The target, a class I SAM-dependent methyltransferase from Helicobacter (possibly one domain of it), has the sequence: MQSWENATYSGHCHLPFENESFEVVSLLAVLEHLYYPFDMMYEIARVLKPGGCLILTVPSHLAKPVLEFLSFRLKIVSEEEIRDHKRYYDRKDLASLVAASPHLRLVKHTYFQLGMNNFAVIEKER
The starting binder, a minibinder of 66 residues, has the sequence: DIALLSLTLSAAGFDPTEPGRYLLIVRAGPNRLALHEIDVEKDPDDPDTVTITVRTYTLDVDDDDN

In silico complex, binder last:
Amino acid sequence: MQSWENATYSGHCHLPFENESFEVVSLLAVLEHLYYPFDMMYEIARVLKPGGCLILTVPSHLAKPVLEFLSFRLKIVSEEEIRDHKRYYDRKDLASLVAASPHLRLVKHTYFQLGMNNFAVIEKER
Amino acid sequence: DIALLSLTLSAAGFDPTEPGRYLLIVRAGPNRLALHEIDVEKDPDDPDTVTITVRTYTLDVDDDDN
Repeated sequence: MQSWENATYSGHCHLPFENESFEVVSLLAVLEHLYYPFDMMYEIARVLKPGGCLILTVPSHLAKPVLEFLSFRLKIVSEEEIRDHKRYYDRKDLASLVAASPHLRLVKHTYFQLGMNNFAVIEKER
Repeated sequence: DIALLSLTLSAAGFDPTEPGRYLLIVRAGPNRLALHEIDVEKDPDDPDTVTITVRTYTLDVDDDDN
């Protein structure tokens, strides 16, 4: 299980928006491509209004062997895209990342695409 | 982009026609994200009509090899 309990904002990600600007932020198939996922979560927490929500998807650990087979053996999925995945997540990884993020809590999680993808709703406290 | 936001909000149980500001972050290439700022406002002269404004920004994200 990946732990984020000592994570701090490093300044590698900055969203060009004011604090508390958005009702909802969506992060669809992005988190797996980030070297600094905590920085992104920190910045999303900053730009969300209190009571606002983050909605995200990210491939699970199960997705890795399937996508590699489809890409490298069958050429159905781009090899370049799959090689650019920095990390895969399960529910515990997401819960740990959210718990480390300021003012955010995980309120909904489900797997879809035969368990190969995570769907999560994350809320900023009021 | 609007269609994707609408489907995502609906799947999470939100009304995609509700007035507000929304941010859609998507991958735009290696080490690059597109940020779609979407503003939904009701027409004050016709409450059955919403106005949707979209602004798009790009964000370069750090690569481990840099």

Complexes and outcomes alike are computed: each mutant is judged from its predicted structure with the target and from how confident that prediction is, not from a measurement.

The site on the target centres on an exposed strand, V24 to L28, flanked by loop residues L15, P16, F17 and F22 on one side and by A29, V30 and H33 on the other. C53, I55, K108 and F119 line a neighbouring patch. It is a largely greasy surface with a few charged residues, E23, E81, D84 and K108, around it.

In the starting model, the binder's first strand (R21 to R27) pairs with the target strand through backbone hydrogen bonds. Its L23 reaches F17, F22 and V25, while I25 covers L15, V25 and L27. Helix 1 lays L4, T8, L9 and A12 over L28, V24 and I55, and the second strand adds L33, L35 and E37 near V30 and F17. Each mutant below is compared with the best design so far, which at first is this starting binder.

Given A11→D on helix 1 and L24→F on the first strand, the first mutant is expected to equal the best design so far in binding the target. A11 only grazes the target's K108 and F119; D11 rests against F119, and its backbone hydrogen-bonds to K108. F24, like L24, merely skims S26. Elsewhere, L4 loses L28 and L9 loses V24, so gains and losses may offset each other. The starting binder remains the reference.

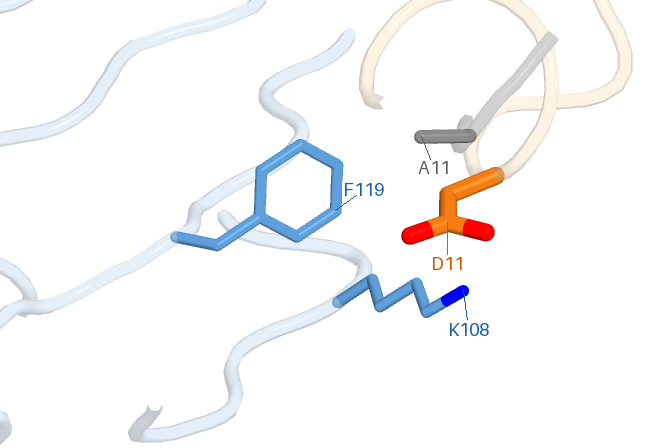
Close-up of A11→D beside target residues K108 and F119, with the old side chain in gray, the new one in orange and the target in blue. Dashes in these pictures mark polar contacts in a single prediction; a bond that most other predictions lack is treated as absent in the text.

If the binder undergoes F14→V and R21→Q, its complex with the target is predicted to form as readily as before. F14, in the loop after helix 1, covers the target's C53 and I55, whereas the smaller V14 only brushes V24. Q21 still lies against F22 and keeps the backbone pairing with E23. The lost aromatic contact apparently matters little here, and neither mutation is carried forward.

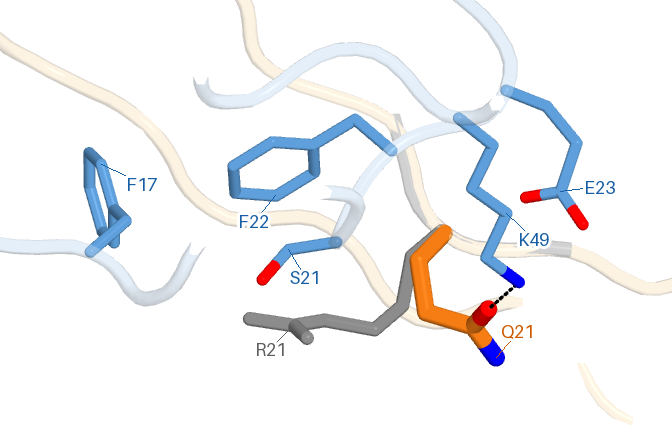
Close-up of R21→Q near target residues S21, F22 and E23.

Our model suggests that F14→R together with R21→K does not affect recognition of the target. R14 gives up C53 and I55, but lies along V24 and hydrogen-bonds through its side chain to the backbone of G51. K21 retains both the contact with F22 and the backbone pairing with E23, perhaps because lysine preserves arginine's charge and much of its length. The reference is still the starting binder.

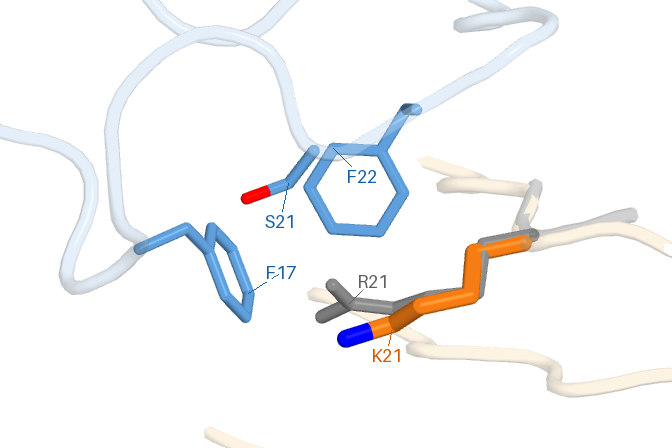
Close-up of R21→K near target residues F17, S21 and F22.

In a word, the predicted effect of D1→A with R27→P is better, and both mutations are carried forward. D1 has no lasting contact with the target, before or after. R27, at the end of the first strand, forms salt bridges with the target's E81 and D84 and touches H33; P27 abandons these and settles against A29 and V30. Nearby, L24 now reaches L28, and I25 gains backbone pairing with L28. A plausible reason is that nonpolar proline suits this nonpolar corner, although the pair is not separated.

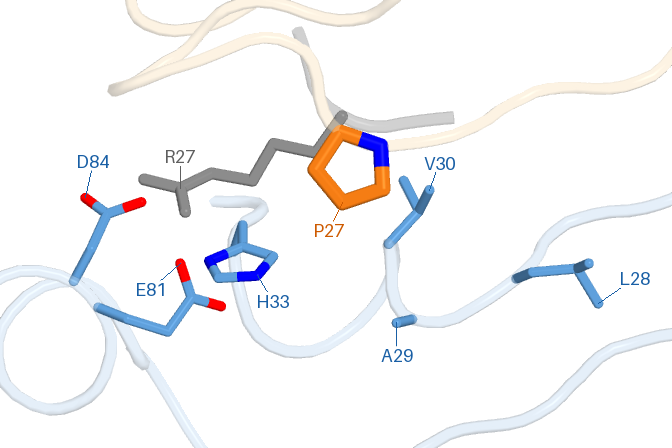
Close-up of R27→P among target residues A29, V30, H33, E81 and D84.

Given L23→I and L24→A, the next mutant is expected to fall short of the best design so far in binding the target. I23 reproduces the contacts of L23 with F17, F22 and V25, as well as its backbone pairing with V24 and S26. A24, by contrast, loses L28 and just skims S26, and I25 no longer touches L15. The shortened side chain at position 24 probably leaves less greasy surface covered. The best design keeps both leucines.

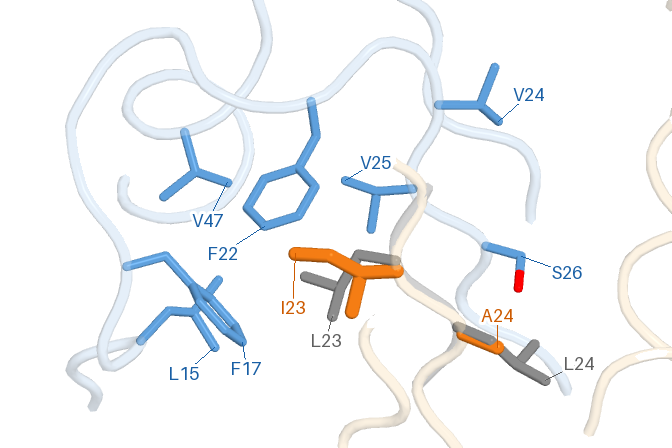
Close-up of L23→I and L24→A near target residues F17, F22, V25 and S26.

If the binder undergoes L33→A and V61→A, its complex with the target is predicted to form less readily. L33, on the second strand, rests against the target's V30, and A33 has no lasting contact at all. V61, in the C-terminal loop, covers L34; A61 touches Y9 instead. Both mutations remove nonpolar bulk, which may account for the decline, but their shares cannot be told apart. Neither is kept.

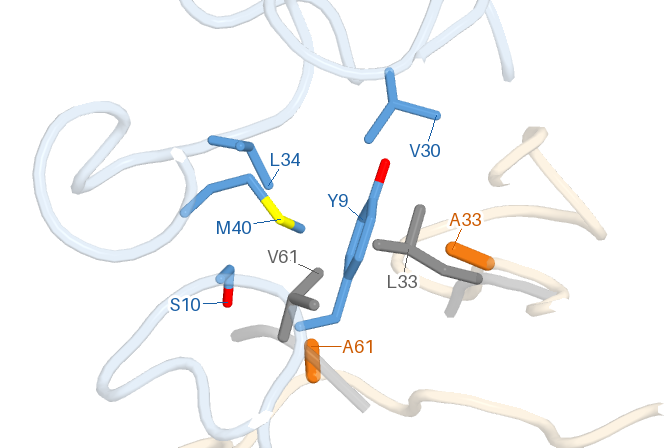
Close-up of L33→A and V61→A near target residues Y9, V30 and L34.

Our model suggests that G20→N with Y22→V hinders recognition of the target. The two residues sit at the start of the first strand. N20 gains a hydrogen bond from its backbone to E23, which G20 only grazes. Y22 covers both E23 and V24, while V22 keeps V24 alone. The smaller side chain may simply cover less of the target, and the added hydrogen bond does not make up for it. The best design is unchanged.

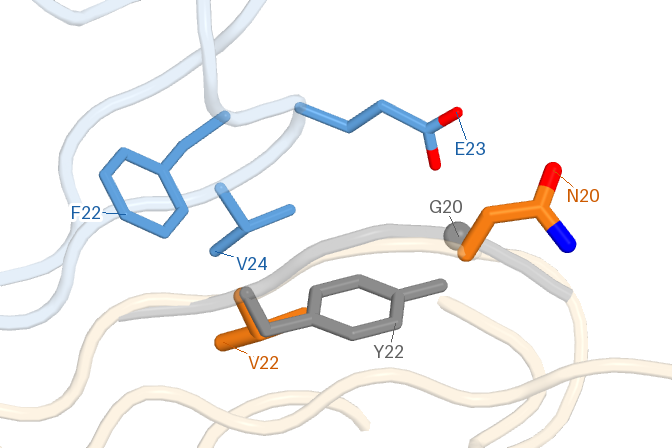
Close-up of G20→N and Y22→V beside target residues F22, E23 and V24.

In a word, the predicted effect of T8→F with L23→Y is much worse. In the best design T8 touches I55 from helix 1, and L23 fills the space between F17, F22 and V25 while pairing with the strand. With both mutations the model cannot place the binder reliably, so no new contacts can be read. Two bulkier aromatic side chains may be too large for these positions, but which one does the harm is unresolved. Both are dropped.

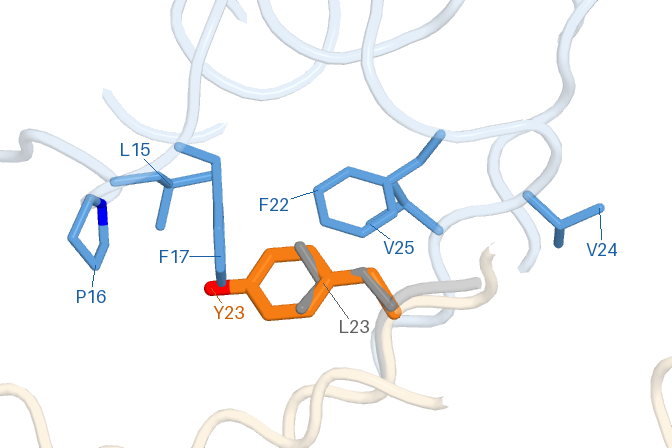
Close-up of L23→Y, from the mutant that also carries T8→F, near target residues F17, F22 and V25.

Given L23→Y again, now with V26→F, the next mutant is expected to fall far short of the best design so far in binding the target. V26 makes only slight contact with L28 and V30, whereas L23 is central to the strand pairing. Once more no trustworthy placement emerges. Tyrosine at position 23 is common to both failed models, which makes its size and polar hydroxyl suspect, though it is never tried alone. L23 and V26 stay.

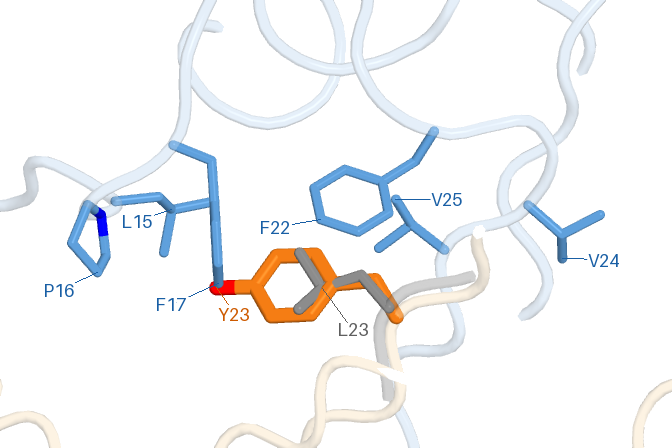
Close-up of L23→Y, from the mutant that also carries V26→F, near target residues L15, F17, F22 and V25.

If the binder undergoes A12→M and E37→F, its complex with the target is predicted to form less readily. M12 keeps the contact of A12 with I55 and adds F119 and V121. F37, on the second strand, touches F17 and F22 just as E37 does. Yet A11 loses F119 and F14 loses C53, so the longer methionine may be displacing its neighbours. The contacts do not settle the matter, and the best design stands.

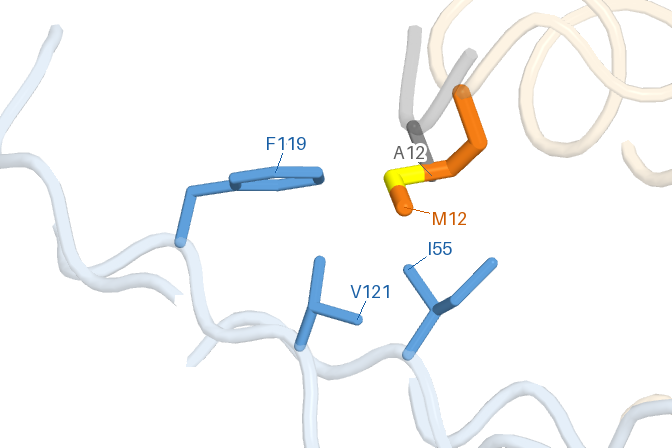
Close-up of A12→M near target residues I55, F119 and V121.

Our model suggests that L9→M with I25→P hinders recognition of the target. M9 holds the same contact with V24 as L9. I25 touches L15 and L27 and pairs through its backbone with S26 and L28; P25 retains only L27. Proline has no backbone N–H to offer, a likely cost in the middle of a paired strand. P27 differs in that the arginine it replaced had no backbone hydrogen bond to the target. Neither new mutation is kept.

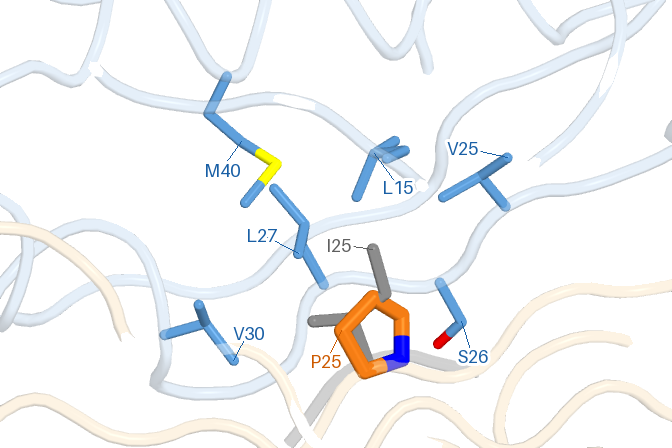
Close-up of I25→P near target residues L15, S26 and L27.

In a word, the predicted effect of F14→L with R21→K is neutral. F14 now lies against V24, C53 and I55, and L14 makes only light contact with the same three residues. R21 hydrogen-bonds to S21 of the target, which K21 does not, but the contact with F22 and the backbone pairing with E23 persist. Those retained contacts may be enough at this edge of the site. The best design keeps F14 and R21.

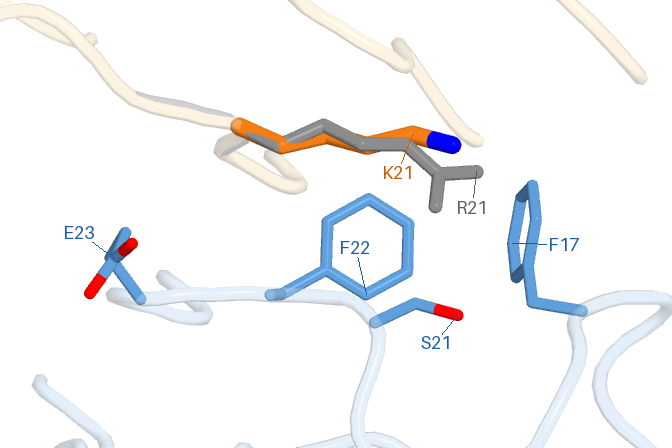
Close-up of R21→K, from the mutant that also carries F14→L, near target residues S21, F22 and E23.

Given R21→K with T49→G, the next mutant is expected to equal the best design so far in binding the target. The hydrogen bond to S21 is again lost, while F22 and E23 are still held. T49 lies in a loop with no lasting contact with the target, and G49 has none either. The positive charge survives at position 21, which may help explain the tolerance. Nothing is carried forward.

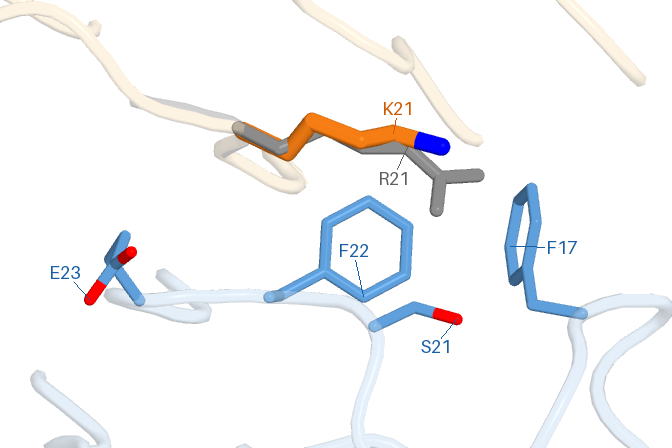
Close-up of R21→K, from the mutant that also carries T49→G, near target residues F17, S21, F22 and E23.

If the binder undergoes Y22→L and L24→M, its complex with the target is predicted to form less readily. L22 keeps V24 but loses E23, as V22 did. M24 gives up L28 and only skims S26. A new hydrogen bond from the backbone of A11 to K108 does not compensate. Reduced coverage along the strand is a reasonable explanation, with the two positions left unseparated. Both original residues remain.

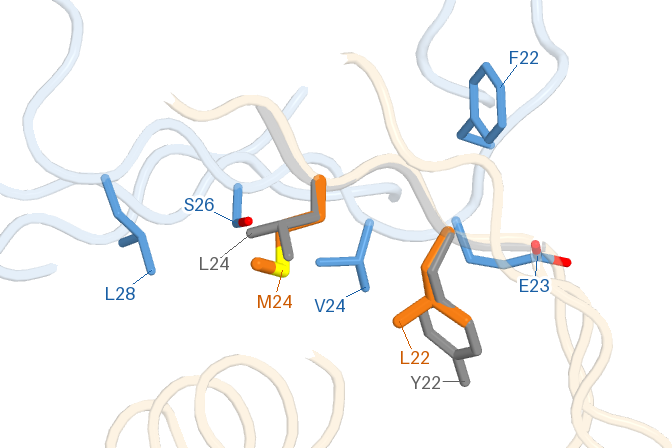
Close-up of Y22→L and L24→M near target residues E23, V24, S26 and L28.

Our model suggests that T8→S with D62→S enhances recognition of the target, and both mutations join the best design. T8 touches I55; S8 instead hydrogen-bonds to S26 and lies against L28. Position 62, in the C-terminal loop, has only slight contact with Y35 before and after. L24 also gains S26. The smaller serine, still carrying a hydroxyl, may fit closer to the strand, though a contribution from removing the charge of D62 cannot be excluded.

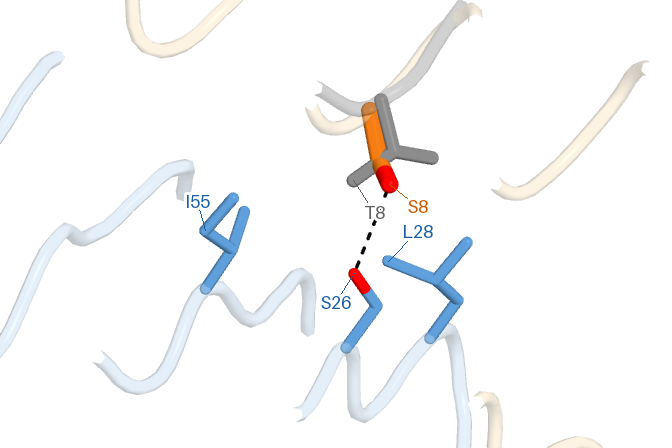
Close-up of T8→S near target residues S26, L28 and I55.

In a word, the predicted effect of L23→I with L24→V is worse. I23 again matches the contacts and backbone pairing of L23. V24 keeps S26 but loses L28, while S8 shifts from L28 to I55 and F14 loses V24. The shorter valine may not reach far enough, although the isoleucine cannot be cleared of blame. Neither mutation is retained.

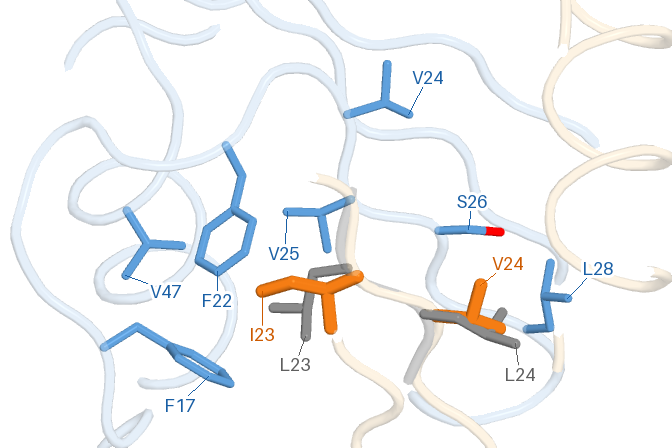
Close-up of L23→I and L24→V near target residues F17, F22, V25, S26 and L28.

The overall best is therefore the starting binder with D1→A, T8→S, R27→P and D62→S, predicted to be far better than the start: AIALLSLSLSAAGFDPTEPGRYLLIVPAGPNRLALHEIDVEKDPDDPDTVTITVRTYTLDVSDDDN

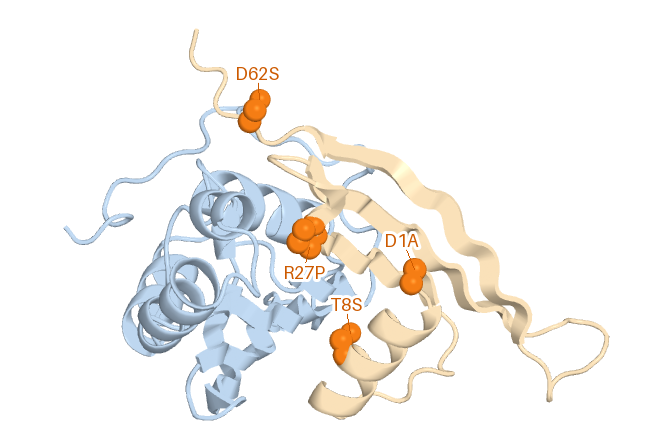
The whole final complex, with the target in pale blue, the binder in pale orange and the side chains that differ from the start as orange spheres.

Taken together, the predictions favor a binder that pairs its first strand with the target's V24 to L28 and covers the greasy residues around it. Positions 23 and 25 carry much of this interface. Leucine at 23 suits F17, F22 and V25, and both mutants with tyrosine there fare far worse, each alongside a second mutation. At 25, a nonpolar residue that can keep its backbone hydrogen bonds is favored, so proline is best avoided.

Leucine at 24 is worth keeping once it reaches L28: alanine, methionine and valine all lose that contact in mutants predicted to be worse, though never as single changes. Tyrosine at 22 covers E23 and V24 better than valine or leucine. At 27, compact, nonpolar proline appears to suit A29 and V30 better than a salt bridge suits E81 and D84. On helix 1, a small hydroxyl residue at 8 is favored, and bulk at 8 or 12 looks risky. Nonpolar side chains at 33 and 61 seem worth preserving as a pair.

Other positions are forgiving. Position 14 accepts valine, arginine or leucine, and position 21 accepts lysine or glutamine, with no predicted gain or loss. Effort is better spent on the paired strand and its greasy neighbours than on these edges.